# Side chains at the interface of a minibinder and an SMI1-KNR4 protein

The starting design was a helical minibinder of 66 residues, modelled against an SMI1-KNR4 cell-wall protein. Its third helix lay across strands and a helix of the target, while its fourth reached a neighbouring loop. All structures and changes in binding described here were computed, not measured.

Target sequence: MNDESIGTQTPARRITDPQEALAALESAVPGLRGLRRAEPVVPDWAVLEDGLGTALPADYKRLAEWYPTFALGDFVLVALPEPGGEHHLLHGVRGALDVLADAWLEPGRGPTAHPAPGGLLPWAESNESDKFLWTTAGDTPQDWVVTVASRSGGWWHYAGGAVQFLAEYAGGTLEPWALPSLGPEVTPC

Starting binder sequence: MEEEEIIEEALKLAKEKLDDDDDDDDVEDIKEKIGFFGLKWILKDIKKYEGDIEKIAERIKKILNR

Structure prediction before any mutation:
Amino acid sequence: MNDESIGTQTPARRITDPQEALAALESAVPGLRGLRRAEPVVPDWAVLEDGLGTALPADYKRLAEWYPTFALGDFVLVALPEPGGEHHLLHGVRGALDVLADAWLEPGRGPTAHPAPGGLLPWAESNESDKFLWTTAGDTPQDWVVTVASRSGGWWHYAGGAVQFLAEYAGGTLEPWALPSLGPEVTPC
Amino acid sequence: MEEEEIIEEALKLAKEKLDDDDDDDDVEDIKEKIGFFGLKWILKDIKKYEGDIEKIAERIKKILNR
């Protein structure tokens, strides 16, 4: 990616099964059970994927089936579509892309914003404006890795999917470079 | 005080500190400038701090300076 990143953290094994990734997150954050829907929903992914011009990762979609937008540790807000609210999320992601491009990236230098090939695509943001992004490189969205952009501490990468990233961050097995440790709170947003 | 009133009062206080004289008092205009993540954090802070205008203004300033 760019030579100025802090580095890459690589999990011992990348979880590729969406249900396994969700189970890992639920195990790491017991409070999520209070937020889990009684029955899964299926957002209209065509609205989001057509609007963004790309398919989205299966683990992210699995998370959205069971959970609304929520915040972990009063710090990380994970943006998820509500059924019927897909255009609202699409508009929000486009706005987040504009902020990223205008205030965080340099034209012609370093990482780019989606929809540029391999560009960064936001999926979460901290209450300190740290960005949690996908690097949209690879043959399928299941290959995408997480990039963390910290206002105060720089950029780094996690060689796994977003749901596993959250599980390891909340579970304390991830070293949260330039980020605080997460508390146990879980709040619907 | 209703959430929209809290946001408007907190925006006025935040604008005072930012020396910003744009006429964007409309709640919808405020929401557009703040964005999806910003609004979610503001609404969460309104509940957490029980509508404390100064704490919400601090959040708004942080969001607008992101």

Residues numbered up to 66 below belong to the binder, and all higher numbers to the target. On the binder's third helix, Phe36 rested against the target's His88, Leu89 and Gly92, Phe37 against a patch including Leu77, Ala96 and Ala124, and Trp41 against a surface including Phe75, Val76 and Ser126. Lys44 and Lys48 formed salt bridges with the target's Asp74, and Lys62 with its Glu128.

Each step made replacements in the reference, meaning the best design so far, and was compared with it.

## Step 1: p.Asn65Pro and p.Arg66Pro

Predicted affinity for the variant with p.Asn65Pro and p.Arg66Pro went up. Asn65 had made no lasting contact, and Arg66 had leaned on the target's Val99 with its positive charge near Lys131. Now Pro65 met Ala103, and Pro66 lay against Trp104 and Arg151.

Proline is uncharged and restricts the backbone, so the pair may have steadied the binder's tail while removing a repulsion. Trp41 also gained a hydrogen bond to the Glu125 backbone, though Lys62 lost its salt bridge. Both prolines were carried forward in the new reference.

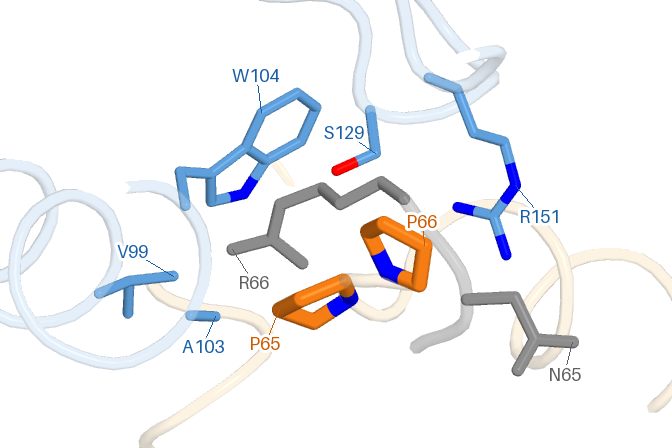
The p.Asn65Pro and p.Arg66Pro sites near Ala103, Trp104 and Arg151, with the old binder laid onto the new pose, old side chains gray, new ones orange and target residues blue. In every panel, a dashed line is a polar contact in that particular model; the discussion ignores those that don't recur across predictions.

## Step 2: p.Glu32Met, p.Ile63Val and p.Pro66Asn

With p.Glu32Met, p.Ile63Val and p.Pro66Asn, the binder's modelled hold on the target loosened. Positions 32 and 63 only grazed the target, before and after. The clearest change was at the tail, where Asn66 left Trp104 and merely brushed Arg151. A flexible, polar residue probably suited the tryptophan less well than proline's ring had. The reference stayed.

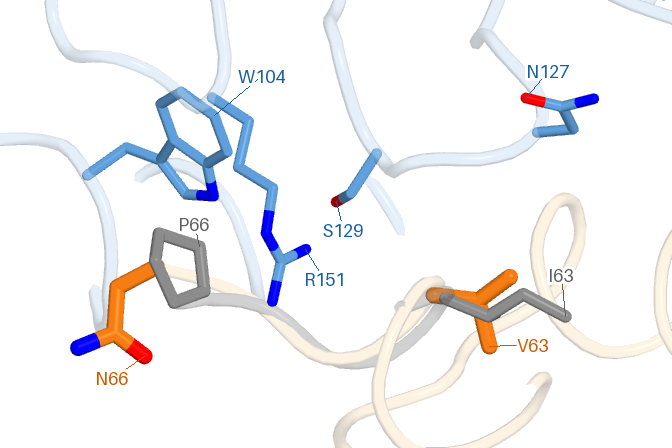
The p.Pro66Asn and p.Ile63Val sites with the target's Trp104, Asn127, Ser129 and Arg151.

## Step 3: p.Lys33Ser, p.Phe37Tyr and p.Lys62Arg

The sequence containing p.Lys33Ser, p.Phe37Tyr and p.Lys62Arg was predicted to bind more loosely. Tyr37 kept the phenylalanine's packing and added hydrogen bonds to the backbone of Trp123 and Ala124. Arg62 formed a salt bridge with Glu128 but also approached the positive Arg151. Position 33 remained marginal.

The contacts did not readily explain the loss. One possibility is that burying the tyrosine hydroxyl cost more in lost hydration than its new bonds repaid. Nothing was kept.

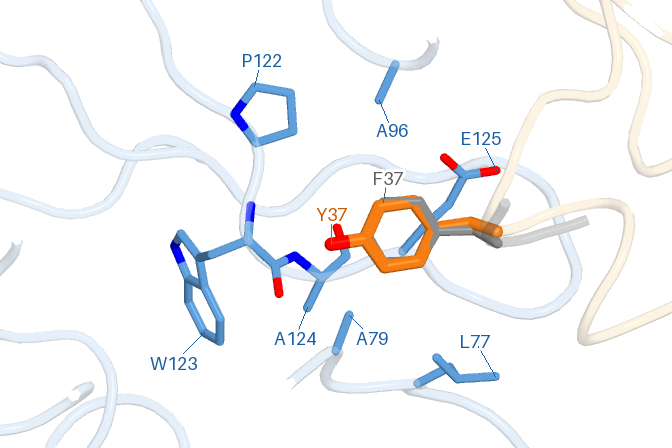
The p.Phe37Tyr site among the target's Leu77, Ala96, Trp123, Ala124 and Glu125.

## Step 4: p.Ile6Val, p.Glu32Arg and p.Pro65Ser

Together, p.Ile6Val, p.Glu32Arg and p.Pro65Ser greatly destabilized the modelled complex. Position 6 lay away from the interface, and Arg32 only skimmed Gly95 and Asp98. Ser65 gave up the proline's contact with Ala103 and made a backbone hydrogen bond to Arg151, while Leu64 lost its own.

A looser tail, or poorer packing within the binder around Val6, might have contributed, but these modest contact changes left the size of the drop unexplained. The variant was set aside.

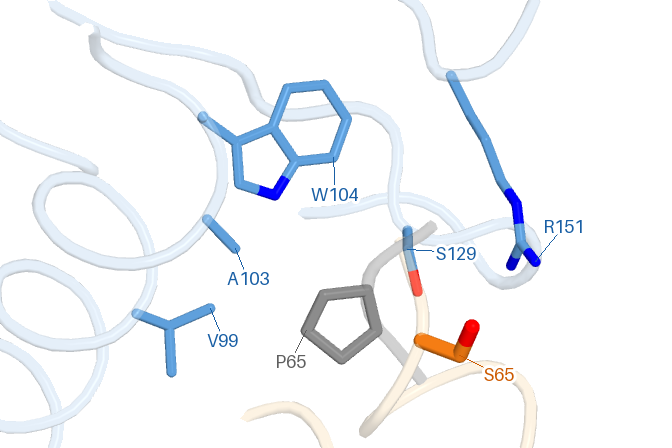
The p.Pro65Ser site near the target's Ala103, Trp104 and Arg151.

## Step 5: p.Asp29Glu and p.Phe36Gly

With p.Asp29Glu and p.Phe36Gly, the binder was expected to hold the target less firmly. Neither residue at position 29 engaged the target. Phe36 had covered Ala79, His88, Leu89 and Gly92, whereas Gly36 scarcely reached Gly92. Phe37 picked up contacts with Gly92 and Val93 but left Leu77. Glycine offers no side chain to bury and favors helices poorly, and either could account for the decline. The reference was unchanged.

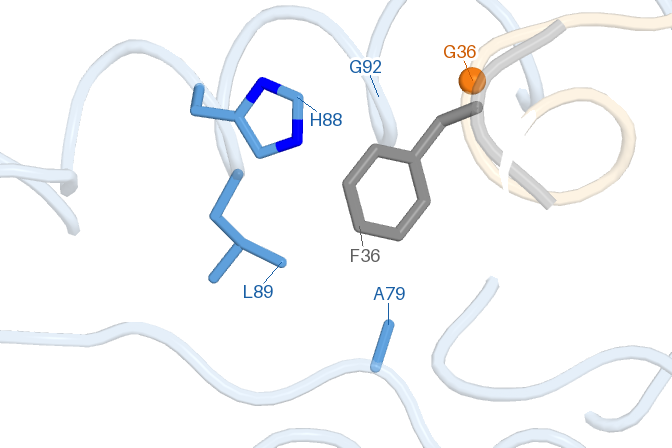
The p.Phe36Gly site opposite the target's Ala79, His88, Leu89 and Gly92.

## Step 6: p.Glu32Tyr, p.Lys40Met and p.Lys62Arg

Computed affinity rose for the variant with p.Glu32Tyr, p.Lys40Met and p.Lys62Arg. Where Glu32 had hardly reached Val99, Tyr32 packed against it and hydrogen-bonded to Asp102 and the Asp98 backbone. Tyrosine plausibly suited this acidic helix because it offered a ring and a hydrogen-bond donor without a negative charge.

Met40 kept the lysine's contact with the hydrophobic Leu77, losing Thr69 and a hydrogen bond to the Cys189 backbone. Arg62 added a salt bridge with Glu128, and the binder's Pro65 moved from Ala103 to Trp104. Since Arg62 had also appeared in the weaker prediction of step 3, that bridge alone did not guarantee a gain. All three replacements entered the new reference, their separate shares unknown.

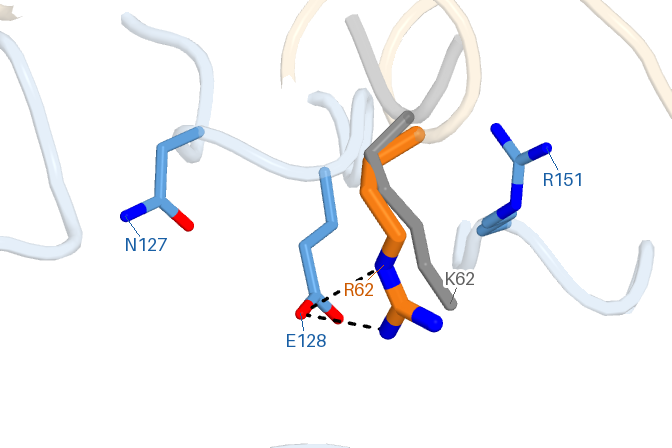
The p.Lys62Arg site beside the target's Asn127, Glu128 and Arg151.

## Step 7: p.Phe37Val, p.Met40Phe and p.Arg59Val

With p.Phe37Val, p.Met40Phe and p.Arg59Val, the predicted grip weakened sharply. The binder could not be placed reliably, so no new contacts could be read. In the reference, Phe37 had reached Ala79, Ala96 and the strand from Pro122 to Glu125, Met40 had touched Leu77, and Arg59 had hydrogen-bonded to the Asn127 backbone. Valine was probably too short for either role, and a rigid ring at position 40 may have fitted poorly. None was retained.

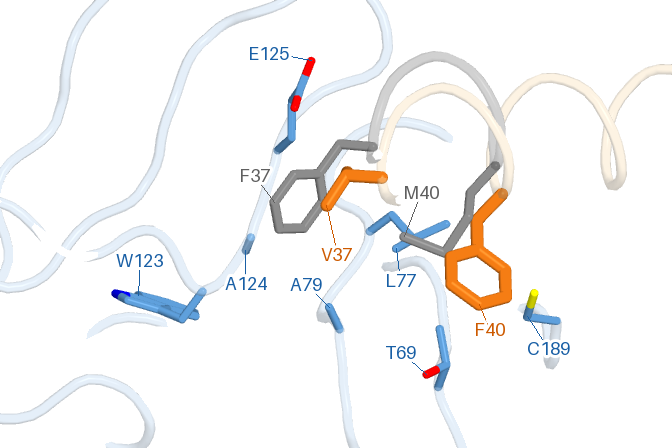
The p.Phe37Val and p.Met40Phe sites with the target's Leu77, Ala79, Trp123 and Ala124.

## Step 8: p.Tyr32Arg and p.Ile63Gln

The sequence containing p.Tyr32Arg and p.Ile63Gln bound more loosely in the model. Gln63 preserved the hydrogen bond between the binder's backbone and Ser129. Arg32, however, lost the tyrosine's bonds to Asp98 and Asp102 and made only glancing contact with Val99. Arginine might seem a natural partner for aspartates, but here, as in step 4, it formed no salt bridge with them. The reference stood.

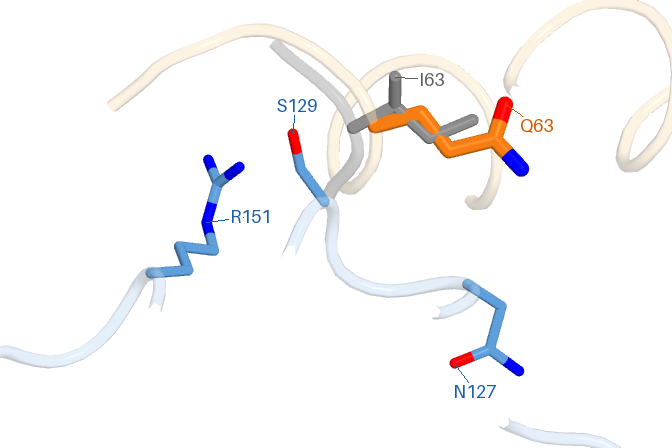
The p.Ile63Gln site near the target's Asn127, Ser129 and Arg151.

## Step 9: p.Lys44Tyr, p.Asp45Tyr and p.Lys47Arg

The combination of p.Lys44Tyr, p.Asp45Tyr and p.Lys47Arg was predicted to destabilize the complex. Lys44 had hydrogen-bonded to Thr187 and the Pro188 backbone, while Tyr44 bonded to Asp74 instead. Positions 45 and 47, previously free of steady contacts, now engaged the target, Tyr45 bonding to Asn127 and Arg47 resting on Cys189.

Meanwhile, the binder's Arg59 lost its bond to the Asn127 backbone, Tyr32 its bond to Asp98, and Trp41 its packing against Asp74. The new contacts seem to have come at the expense of existing ones, and the variant was dropped.

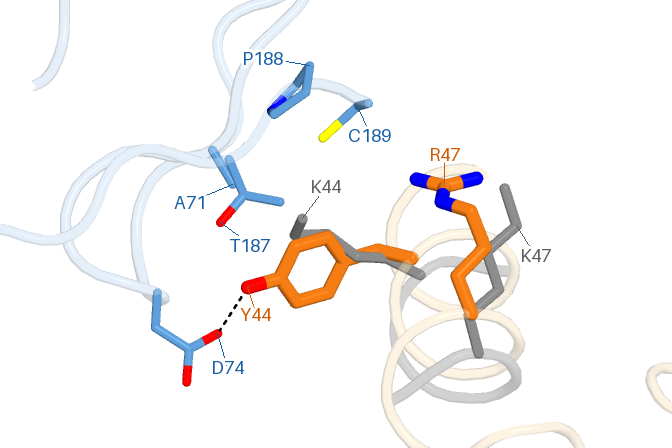
The p.Lys44Tyr and p.Lys47Arg sites with the target's Ala71, Asp74, Thr187 and Cys189.

## Step 10: p.Lys44Tyr and p.Lys47Arg

With p.Lys44Tyr and p.Lys47Arg alone, the binder was predicted to hold the target about as firmly as the reference, which stayed in place. Tyr44 again bonded to Asp74 and lay against Ala71, Thr187 and Cys189, apparently a fair exchange for the lysine's contacts. Arg47 only brushed the end of the target chain.

This variant differed from that of step 9 only in keeping Asp45, which singled out p.Asp45Tyr as the liability in that combination. Tyr45 may have competed with Arg59 for the target's Asn127.

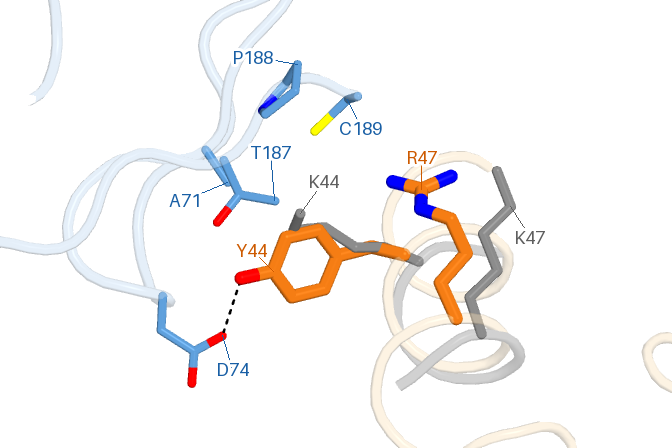
The p.Lys44Tyr and p.Lys47Arg sites beside the target's Asp74, Thr187, Pro188 and Cys189.

## Step 11: p.Tyr32Arg, p.Lys44Tyr and p.Asp45Tyr

Predicted affinity went down with p.Tyr32Arg, p.Lys44Tyr and p.Asp45Tyr. Arg32 again forfeited the tyrosine's hydrogen bonds, Tyr44 bonded to Asp74, and Tyr45 to Asn127. Arg59 stopped packing against Asn127, and Ile63 lost its backbone bond to Ser129. Steps 8 to 10 made positions 32 and 45 the likelier causes. The reference was retained.

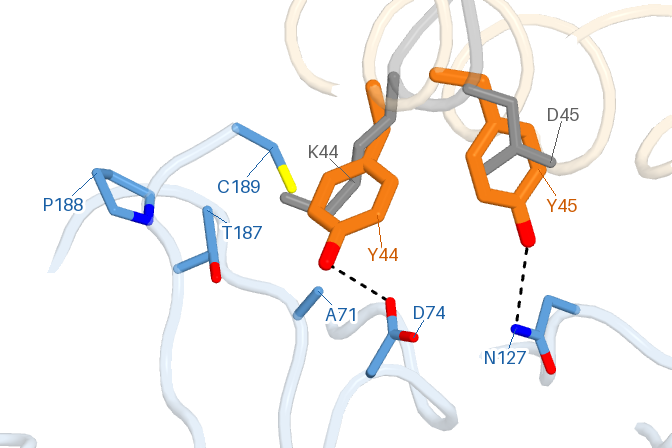
The p.Lys44Tyr and p.Asp45Tyr sites with the target's Asp74, Asn127 and Thr187.

## Step 12: p.Ile6Val and p.Phe36Gly

With p.Ile6Val and p.Phe36Gly, the computed hold loosened greatly. Gly36 abandoned His88 and Leu89, and Phe37 again picked up Gly92 and Val93, evidently without making up for the missing ring. Val6 made no steady contact, yet, as in step 4, it accompanied a large drop, so an effect on the binder's own fold remained possible. Neither replacement was kept.

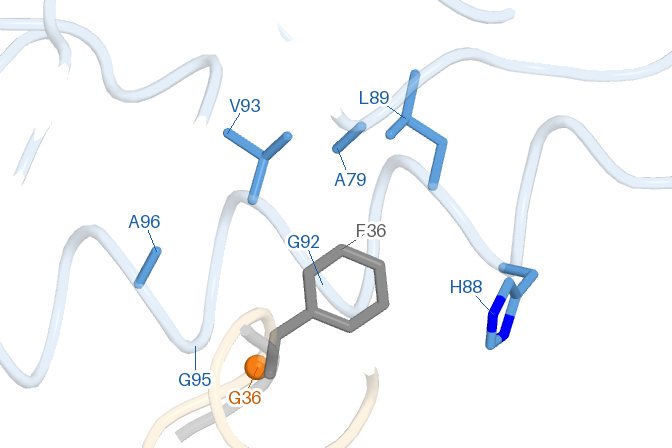
The p.Phe36Gly site facing the target's His88, Leu89, Gly92 and Ala96.

## Step 13: p.Trp41Ala and p.Arg62Tyr

The sequence containing p.Trp41Ala and p.Arg62Tyr was predicted to bind far more loosely, and in a different pose. Trp41 had spanned Ala71, Asp74 to Leu77, Ser126 and Asn127, and had hydrogen-bonded to the backbone of Glu125 and Ser126. Ala41 touched only Cys189, while Tyr62, unable to form the salt bridge with Glu128, ended up on Thr187. Alanine has neither tryptophan's broad surface nor its ring NH, so the binder had probably lost an anchor. The variant was discarded.

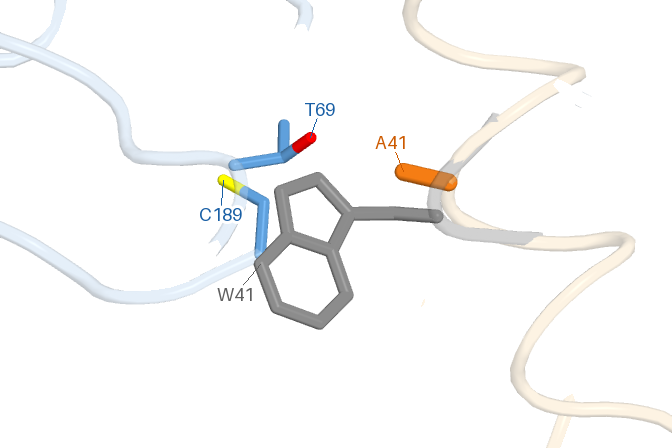
The p.Trp41Ala site with the target's Thr69 and Cys189, the old binder laid onto the new pose.

## Step 14: p.Phe37Asn and p.Ile63Val

Introducing p.Phe37Asn and p.Ile63Val strongly destabilized the predicted complex. Val63 kept the backbone bond to Ser129 and added contact with Asn127. Of the phenylalanine's partners, Asn37 retained only Glu125, and neighbouring Phe36 came away from His88 and Leu89. A small polar amide was probably a poor filler for this largely nonpolar patch. The reference remained.

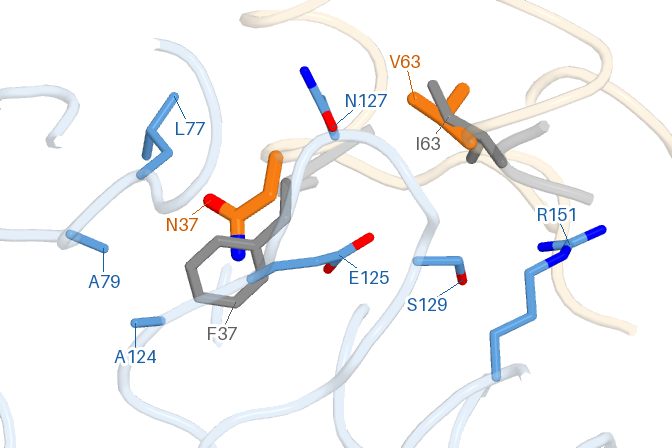
The p.Phe37Asn and p.Ile63Val sites with the target's Ala79, Ala124, Glu125, Asn127 and Ser129.

## Step 15: p.Phe36His, p.Gly38Asn and p.Arg62Asn

With p.Phe36His, p.Gly38Asn and p.Arg62Asn, the binder was expected to hold the target far less firmly. No trustworthy placement emerged, so any explanation rested on the old contacts. Histidine was more polar than the ring that had covered Leu89, Asn38 added bulk where glycine had just reached Glu125, and Asn62 lacked the charge to pair with Glu128. These replacements were not adopted.

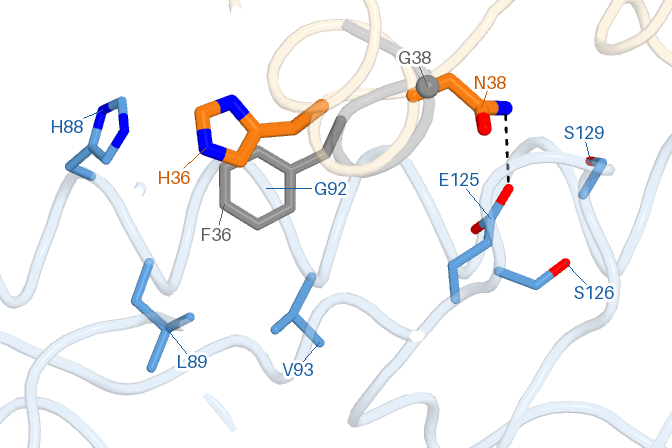
The p.Phe36His and p.Gly38Asn sites with the target's His88, Leu89, Gly92 and Glu125.

## The resulting design

The best design overall came from step 6 and carried p.Glu32Tyr, p.Lys40Met, p.Lys62Arg, p.Asn65Pro and p.Arg66Pro. Its interface was modelled with confidence, and its predicted binding was far better than that of the starting design.

Final binder sequence: MEEEEIIEEALKLAKEKLDDDDDDDDVEDIKYKIGFFGLMWILKDIKKYEGDIEKIAERIKRILPP

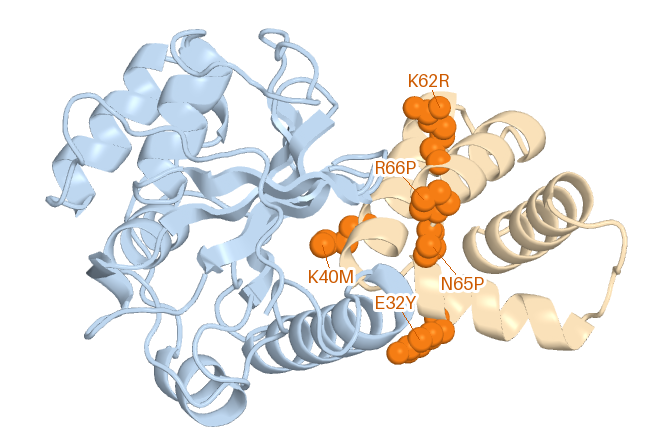
The whole final complex, with the target pale blue, the binder pale orange and side chains that differ from the start as orange spheres.

## What this target wants from a binder

The predictions favored an aromatic centre on the binder's third helix: Phe36 against the target's His88 and Leu89, Phe37 against Ala96 and the strand around Trp123, and Trp41 combining broad packing with hydrogen bonds to the target's backbone. Every variant that made these residues smaller or more polar fared worse, though always alongside other replacements.

Around that centre, the favored design placed tyrosine at position 32 beside the target's acidic helix, methionine at 40 on Leu77, and prolines at 65 and 66 on Trp104. Lys48 and Arg62 supplied positive charge opposite Asp74 and Glu128, and Arg59 bonded to the Asn127 backbone. Position 44 accepted lysine or, with Arg47, tyrosine, both able to pack and donate a hydrogen bond.

The predictions argued against tyrosine at position 45 and, less directly, against arginine at 32, valine at 6 and undoing the terminal prolines. They also cautioned against judging a design by its new hydrogen bonds alone, since variants with Tyr37 or Tyr45 gained such bonds and were still predicted to bind more weakly.